# Mutations in a minibinder against a DUF427 domain-containing protein

The target is a DUF427 domain-containing protein.

Target sequence: MARAVWNGTVLAESDQFELVEGNVYFPPSAIHSEYFKESSTHTTCSWKGVASYYTLSVNGQENPDAAWYYPEPKDAAKNIQGYIAFWKGVKVEK

Starting binder sequence: DESSQYANMPEEFREEFKREMARHFGYSDEAAEALLEAAKNGDKAARELFEKAAKFFMENGLIDP

Computed backbone of the complex, before any changes:
């Protein structure tokens, strides 16, 4: 069971996840979408493709760009298409 | 395990990783390349070190996710 927690709130929880570059990637069905806001931030990884980001919002507190995902990953990263990973103080357990 | 992250790591990523291993942990290019080759070949300790280092670089903004 993998779990992502921030500001005392569970953001994602799943028995099914991928582990890539030390980051836990959660299926999109496993997130509590009310805490996620789309961000205009994008970055490019040479082998995964273009990452899109979410800002997390919990009880009026925001954590900008604290989650990322690859909506259209390159071939080598197709196993994480749409999966969500966390950083910036989000506690991830597996 | 022949996962995509190890079996077919692009040269661009290998160069970024080696650069940051040298900057932050004092690895020679040879030592960083040996780490990546061991990880490619399934060495568990090498994979664990690679994953910890890659995560550290991403969290500190040195390599994009």
């Amino acid at each position: 069971m993998a779990r992502a927690v921030w500001n005392g709130t569970v953001l994602a929880e799943s028995d099914q996840f991928e582990l890539v570059e030390g980051n836990v990637y959660f299926p999109p069905s496993a997130i509590h979408s009310e805490y996620f806001k789309e961000s205009s931030t994008h970055t490019t990884c040479s082998w995964k493709g273009v990452a899109s980001y979410y800002t997390l919002s919990v009880n009026g507190q925001e954590n900008p760009d604290a989650a990322w995902y690859y909506p259209e990953p390159k071939d080598a990263a197709k196993n994480i298409q749409g999966y969500i990973a966390f950083w910036k103080g989000v506690k991830v357990e597996k | 395990d022949e996962s995509s992250q190890y079996a077919n790591m692009p040269e661009e990523f290998r160069e970024e990783f080696k650069r940051e291993m040298a900057r932050h942990f004092g690895y020679s290019d040879e030592a960083a390349e040996a780490l990546l080759e061991a990880a490619k070949n399934g060495d568990k300790a090498a994979r664990e070190l690679f994953e910890k280092a890659a995560k550290f670089f991403m969290e500190n903004g040195l390599i994009d996710p």

All structures and effects on binding are computed estimates, untested by experiment.

1. The first mutant has isoleucine in place of Pro10, a loop residue resting on target Trp47, and glutamine in place of Glu51, which meets target Gly22 from helix 4. Predicted binding worsens, so the starting design remains the current lead. No reliable complex emerges, and the two effects cannot be separated.

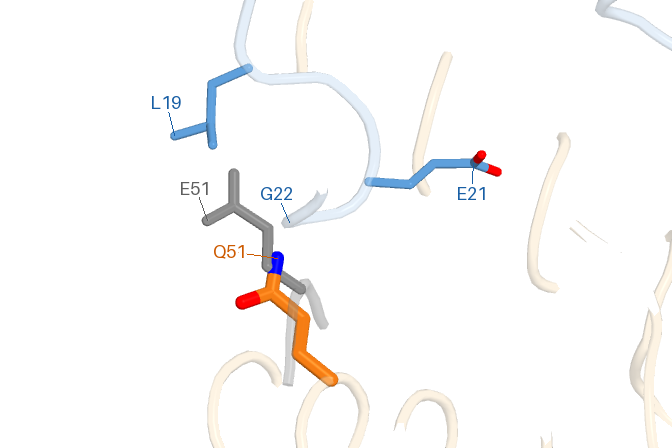
Glutamine in place of Glu51 near target Leu19, Glu21 and Gly22, with the old side chain gray, the new one orange and target residues blue. Only one of the repeated predictions is pictured each time, with dashes for its possible hydrogen bonds; the text follows the consensus of the predictions, so the two can differ.

2. Leucine in place of Pro10 alters only the residue lying against target Trp47. The computed effect on binding is negative. The binder's placement is uncertain, but since both aliphatic replacements accompany a decline, proline's rigid ring may help shape this loop.

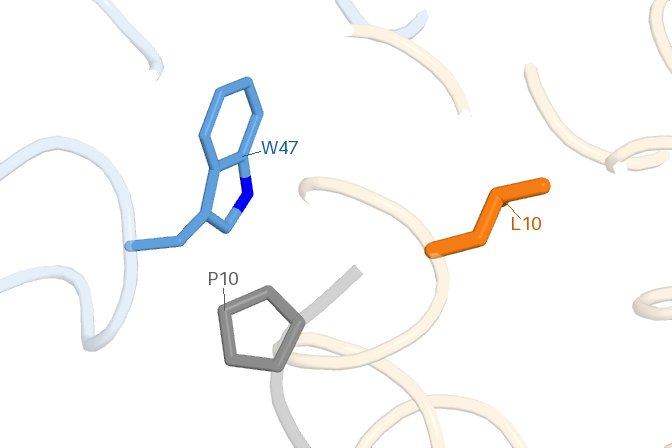
Leucine in place of Pro10, overlaid on the earlier pose beside target Trp47.

3. This mutant has phenylalanine in place of Gln5 and aspartate in place of Pro65. From helix 1, Gln5 touches target Val20 and hydrogen-bonds to the backbone of Leu19 and Glu21. The binder's terminal Pro65 rests on target Trp68 and Trp87, its backbone bonding to Lys48 and Tyr70. With these mutations, predicted affinity falls. No dependable pose results; losing a hydrogen-bonding amide or placing charge against aromatic rings could be responsible.

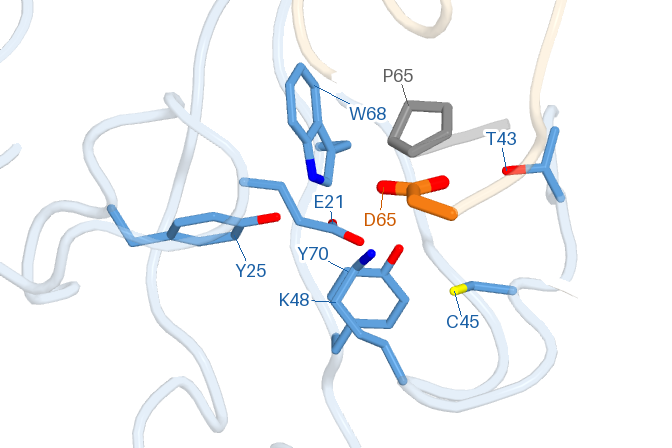
Aspartate in place of Pro65, overlaid on the earlier pose near target Lys48, Trp68 and Tyr70.

4. Methionine in place of Gln5 and lysine in place of Glu51 change residues that meet the target's Leu19 to Gly22 stretch. Versus the current lead, this mutant is predicted to be the weaker binder. Its contacts are unresolved, though methionine, like phenylalanine, cannot reproduce glutamine's hydrogen bonds.

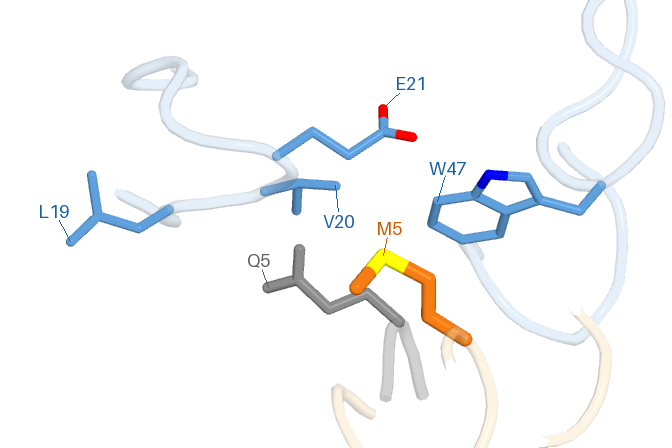
Methionine in place of Gln5 near target Leu19, Val20, Glu21 and Trp47.

5. Threonine in place of Asp64, which grazes target Thr44, accompanies valine in place of Pro65, the partner of target Trp68 and Trp87. The pair is expected to make the binder looser. Docking is uncertain; valine may lack the constraint that seats proline against the tryptophans.

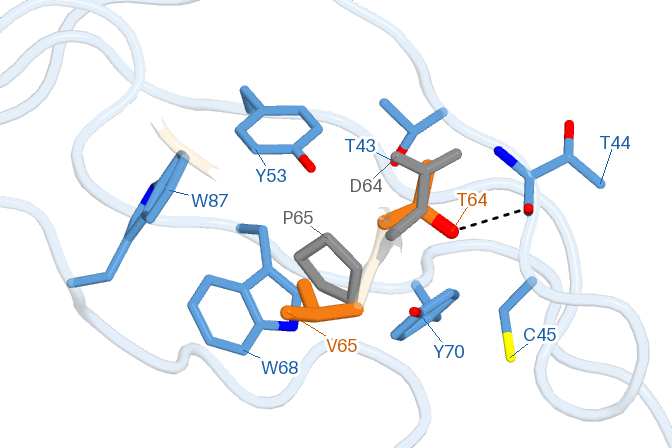
Threonine in place of Asp64 and valine in place of Pro65 near target Thr44, Trp68 and Trp87.

6. The mutation considered here is glutamine in place of Met58, which leans on target Glu21 from helix 4. Predicted binding improves, and this mutant becomes the current lead. Gln58 hydrogen-bonds to target Asn23 and contacts Trp87, suggesting that an amide suits this partly polar patch better than a thioether. Elsewhere, binder Lys55 gains hydrogen bonds to target Asn23 and the Phe86 backbone, and binder Glu2 forms a salt bridge with target Lys94.

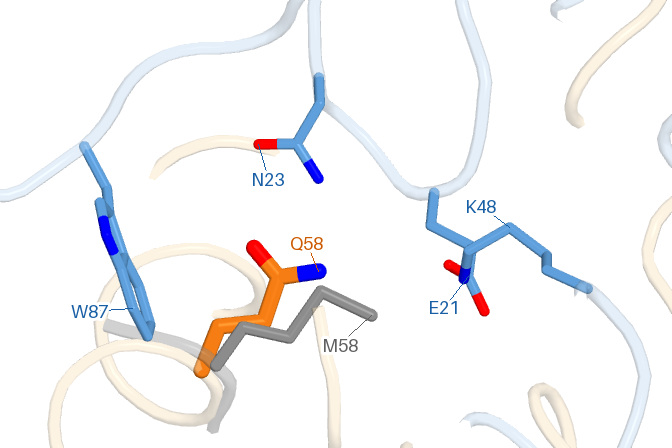
Glutamine in place of Met58 near target Glu21, Asn23, Lys48 and Trp87.

7. Aspartate in place of Glu51, now salt-bridged to target Lys94, comes with phenylalanine in place of Pro65, beside target Trp68 and Trp87. The computed effect on binding is strongly negative. Without a trustworthy pose, either aspartate's shorter reach or phenylalanine's bulk remains a plausible cause.

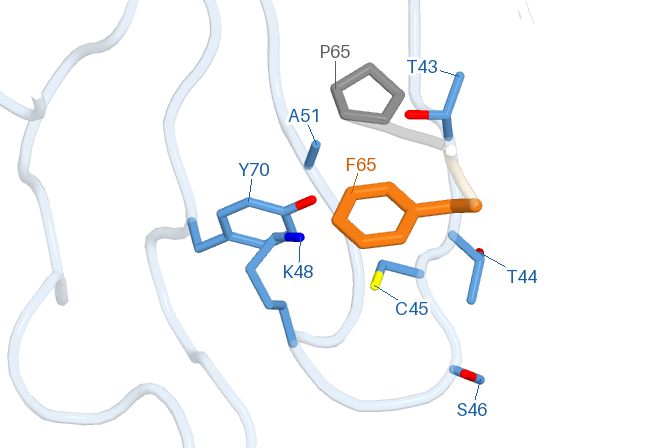
Phenylalanine in place of Pro65, overlaid on the earlier pose near target Cys45, Lys48 and Tyr70.

8. Valine in place of Phe13 changes a helix 2 contact with target Glu21, while valine in place of Glu51 changes a partner of target Lys94. With both, predicted affinity falls sharply. The complex is poorly defined. Valine cannot form the salt bridge, and its branching may also unsettle both helices.

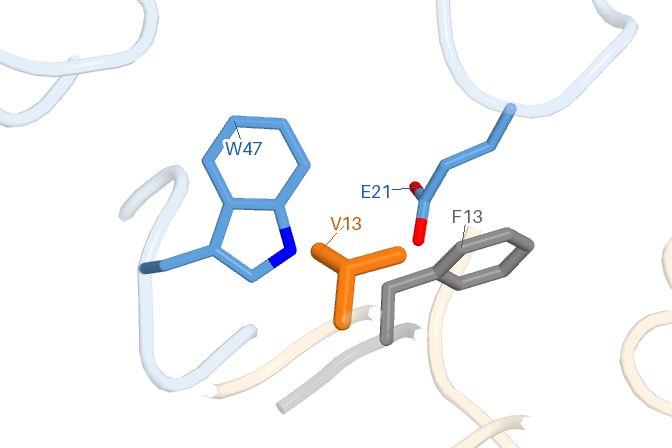
Valine in place of Phe13 near target Glu21 and Trp47.

9. This mutant carries valine in place of Ala54, which skims target Glu21 from helix 4, and histidine in place of Pro65, against target Trp68 and Trp87. Versus the current lead, it is modelled as about an equally good binder and is not retained. Val54 contacts target Glu21 more fully. His65 keeps proline's contacts and adds hydrogen bonds to target Tyr25 and Tyr53, while binder Phe13 reaches target Trp47. These gains may be offset as binder Lys55 loses its hydrogen bonds and Gln58 leaves target Trp87.

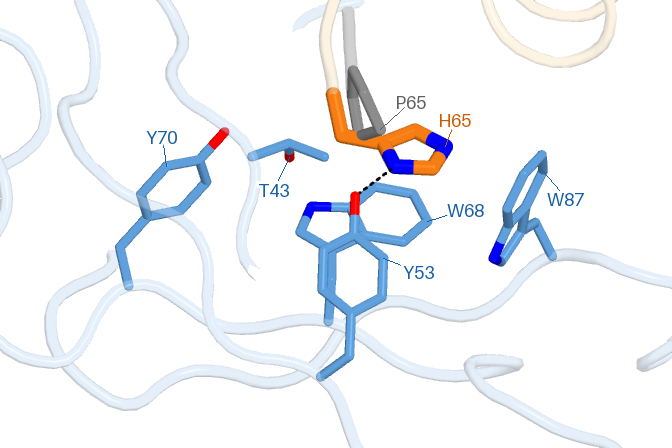
Histidine in place of Pro65 near target Tyr53, Trp68, Tyr70 and Trp87.

10. Methionine in place of Phe13 and serine in place of Asp64 alter residues touching target Glu21 and Cys45, respectively. Together they are expected to make the binder far tighter, and both enter the current lead. Met13 lies against target Trp47, while Ser64 keeps the Cys45 contact and hydrogen-bonds to the target's Thr44 backbone. Binder Gln5, Pro10 and Glu12 gain contacts with target Val20, Ala76 and Ser46, respectively, although the salt bridges to target Lys94 and Gln5's bond to target Gly22 disappear. A flexible hydrophobe on the indole and a small hydroxyl beside backbone could each contribute.

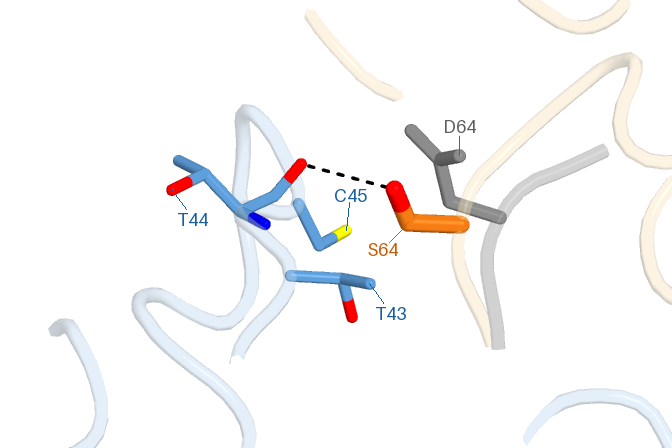
Serine in place of Asp64 near target Thr43, Thr44 and Cys45.

11. Considered next are proline in place of Ser64, bonded to target Thr44, and histidine in place of Pro65, on target Trp68 and Trp87. Predicted binding worsens greatly, with no reliable pose. Histidine is tolerated in mutant 9, albeit in another background, so suspicion falls on Pro64, which removes the hydroxyl and restricts the backbone.

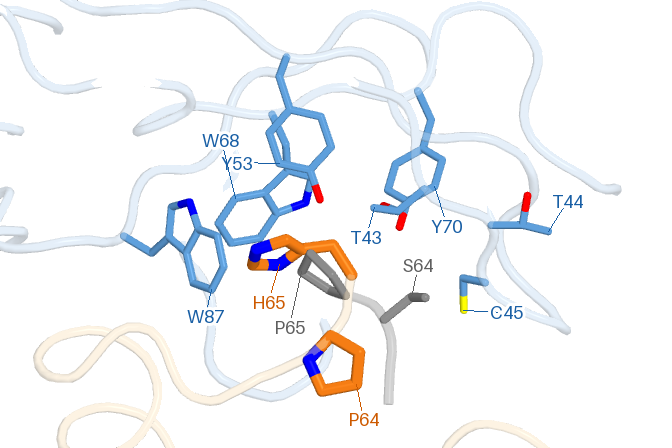
Proline in place of Ser64 and histidine in place of Pro65 near target Thr44, Trp68 and Trp87.

12. Glutamine in place of Glu20 neutralizes a helix 2 residue with no persistent target contact. The computed effect on binding is negative. Gln20 also makes no lasting contact, and binder Glu16 no longer sits near the like charge of target Glu21. The contacts do not explain the decline.

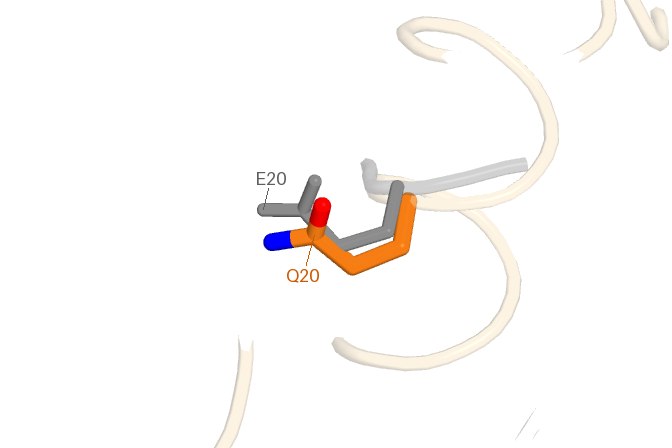
Glutamine in place of Glu20, with no target residue close enough to draw.

13. This mutant has asparagine in place of both Gln5 and Glu16. Gln5 touches target Val20 and bonds to the Glu21 backbone; Glu16, in helix 2, sits near target Glu21 and hydrogen-bonds to Trp47. With these mutations, predicted affinity falls steeply. Asn5 keeps glutamine's contacts and adds target Leu19, whereas Asn16 disengages, making it the likelier cause. Binder Met13 gains contact with target Glu21, while binder Glu51 and Lys55 lose their packing against target Glu21 and Gly22.

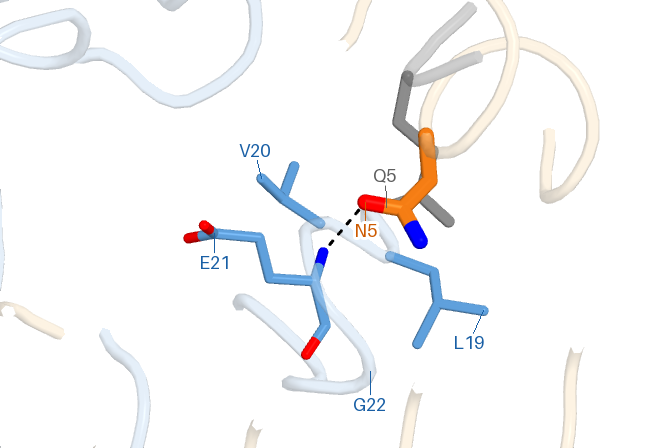
Asparagine in place of Gln5 near target Leu19, Val20, Glu21 and Gly22.

14. Arginine in place of Ser4 lengthens a helix 1 residue lacking a stable target contact. Versus the current lead, the mutant is predicted to bind about equally well and is not kept. Arg4 forms a salt bridge with target Glu18, perhaps too solvent-exposed to add much.

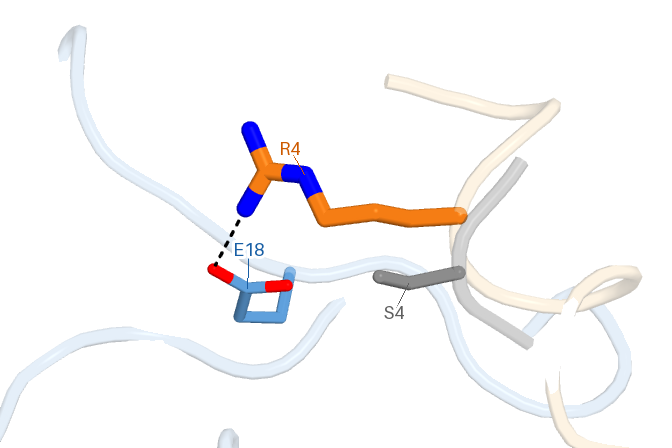
Arginine in place of Ser4 near target Glu18.

15. Aspartate in place of Ser3, which has no regular target partner, joins valine in place of Ala54, which touches target Glu21. They are expected to make the binder tighter, and both are carried forward. Asp3 remains unengaged, and Val54 stays against target Glu21 as binder Glu51 leaves it. Binder Gln5 and Lys55 gain hydrogen bonds to the target's Gly22 backbone. Valine may reseat helix 4, or aspartate may stabilize the start of helix 1; neither is tested alone.

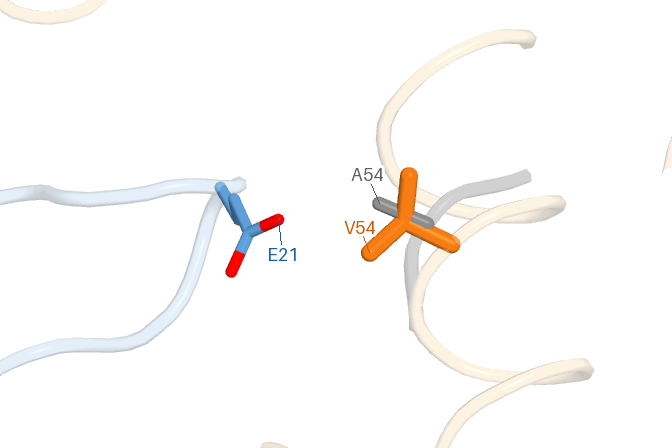
Valine in place of Ala54 beside target Glu21.

16. The mutations here are lysine in place of Glu12, which touches target Ser46 from helix 2, and isoleucine in place of Glu16, now hydrogen-bonded to that serine. Predicted binding worsens greatly. Lys12 shifts to target Trp47, and Ile16 only brushes target Ser46. Binder Met13 picks up target Glu21, while Pro65 loses its backbone bond to target Tyr25. Both Glu16 replacements accompany large declines, suggesting that its hydrogen bonding matters, though the charge reversal at position 12 may contribute.

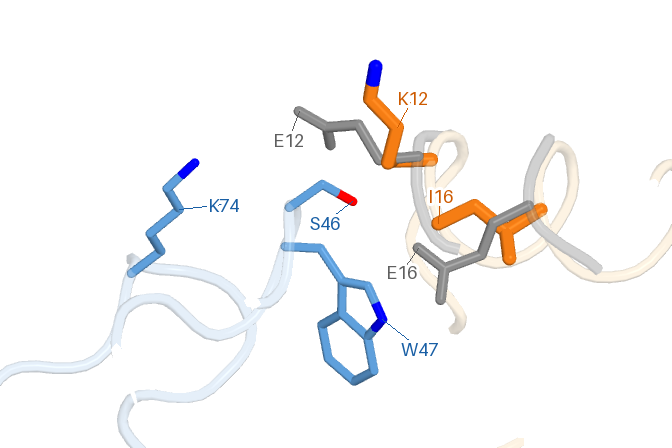
Lysine in place of Glu12 and isoleucine in place of Glu16 near target Ser46, Trp47 and Lys74.

The best design overall is mutant 15, which carries Asp3, Met13, Val54, Gln58 and Ser64 and is predicted to bind far better than the starting design.

Final binder sequence: DEDSQYANMPEEMREEFKREMARHFGYSDEAAEALLEAAKNGDKAARELFEKAVKFFQENGLISP

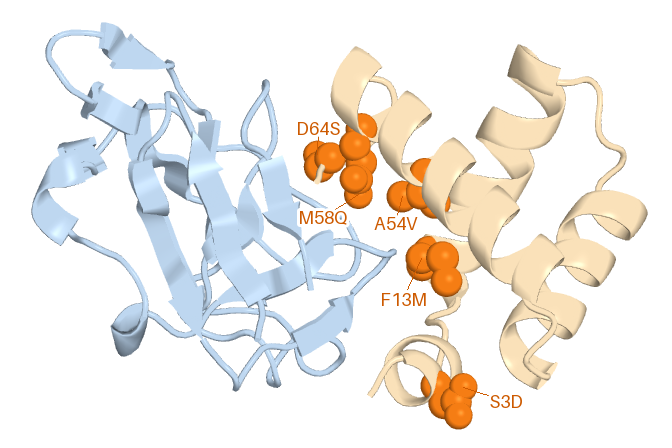
The final complex, with the target pale blue, the binder pale orange and side chains that differ from the start as orange spheres.

The predictions favor a binder that engages three target regions. Along target Leu19 to Asn23, they favor long hydrogen-bonding side chains, supplied by binder Gln5, Lys55 and Gln58, beside a compact hydrophobe at position 54. Gln58 is the only improvement isolated by a single mutation. Along the target's Thr44 to Trp47 loop, they favor binder Pro10 and a flexible hydrophobe, Met13, against the indole, with Glu16 and a small hydroxyl, Ser64, providing hydrogen bonds. At target Trp68 and Trp87, they favor a compact ring at binder position 65, whose backbone bonds to target Tyr25 and Lys48; proline serves, and histidine is tolerated in one background.

The predictions disfavor leucine at binder position 10 and glutamine at 20, although the latter lies outside the interface. More tentatively, because the evidence comes from paired mutations, they disfavor replacing Gln5, Glu12, Glu16 or Glu51, or introducing valine at 13, proline or threonine at 64, or aspartate, valine or phenylalanine at 65.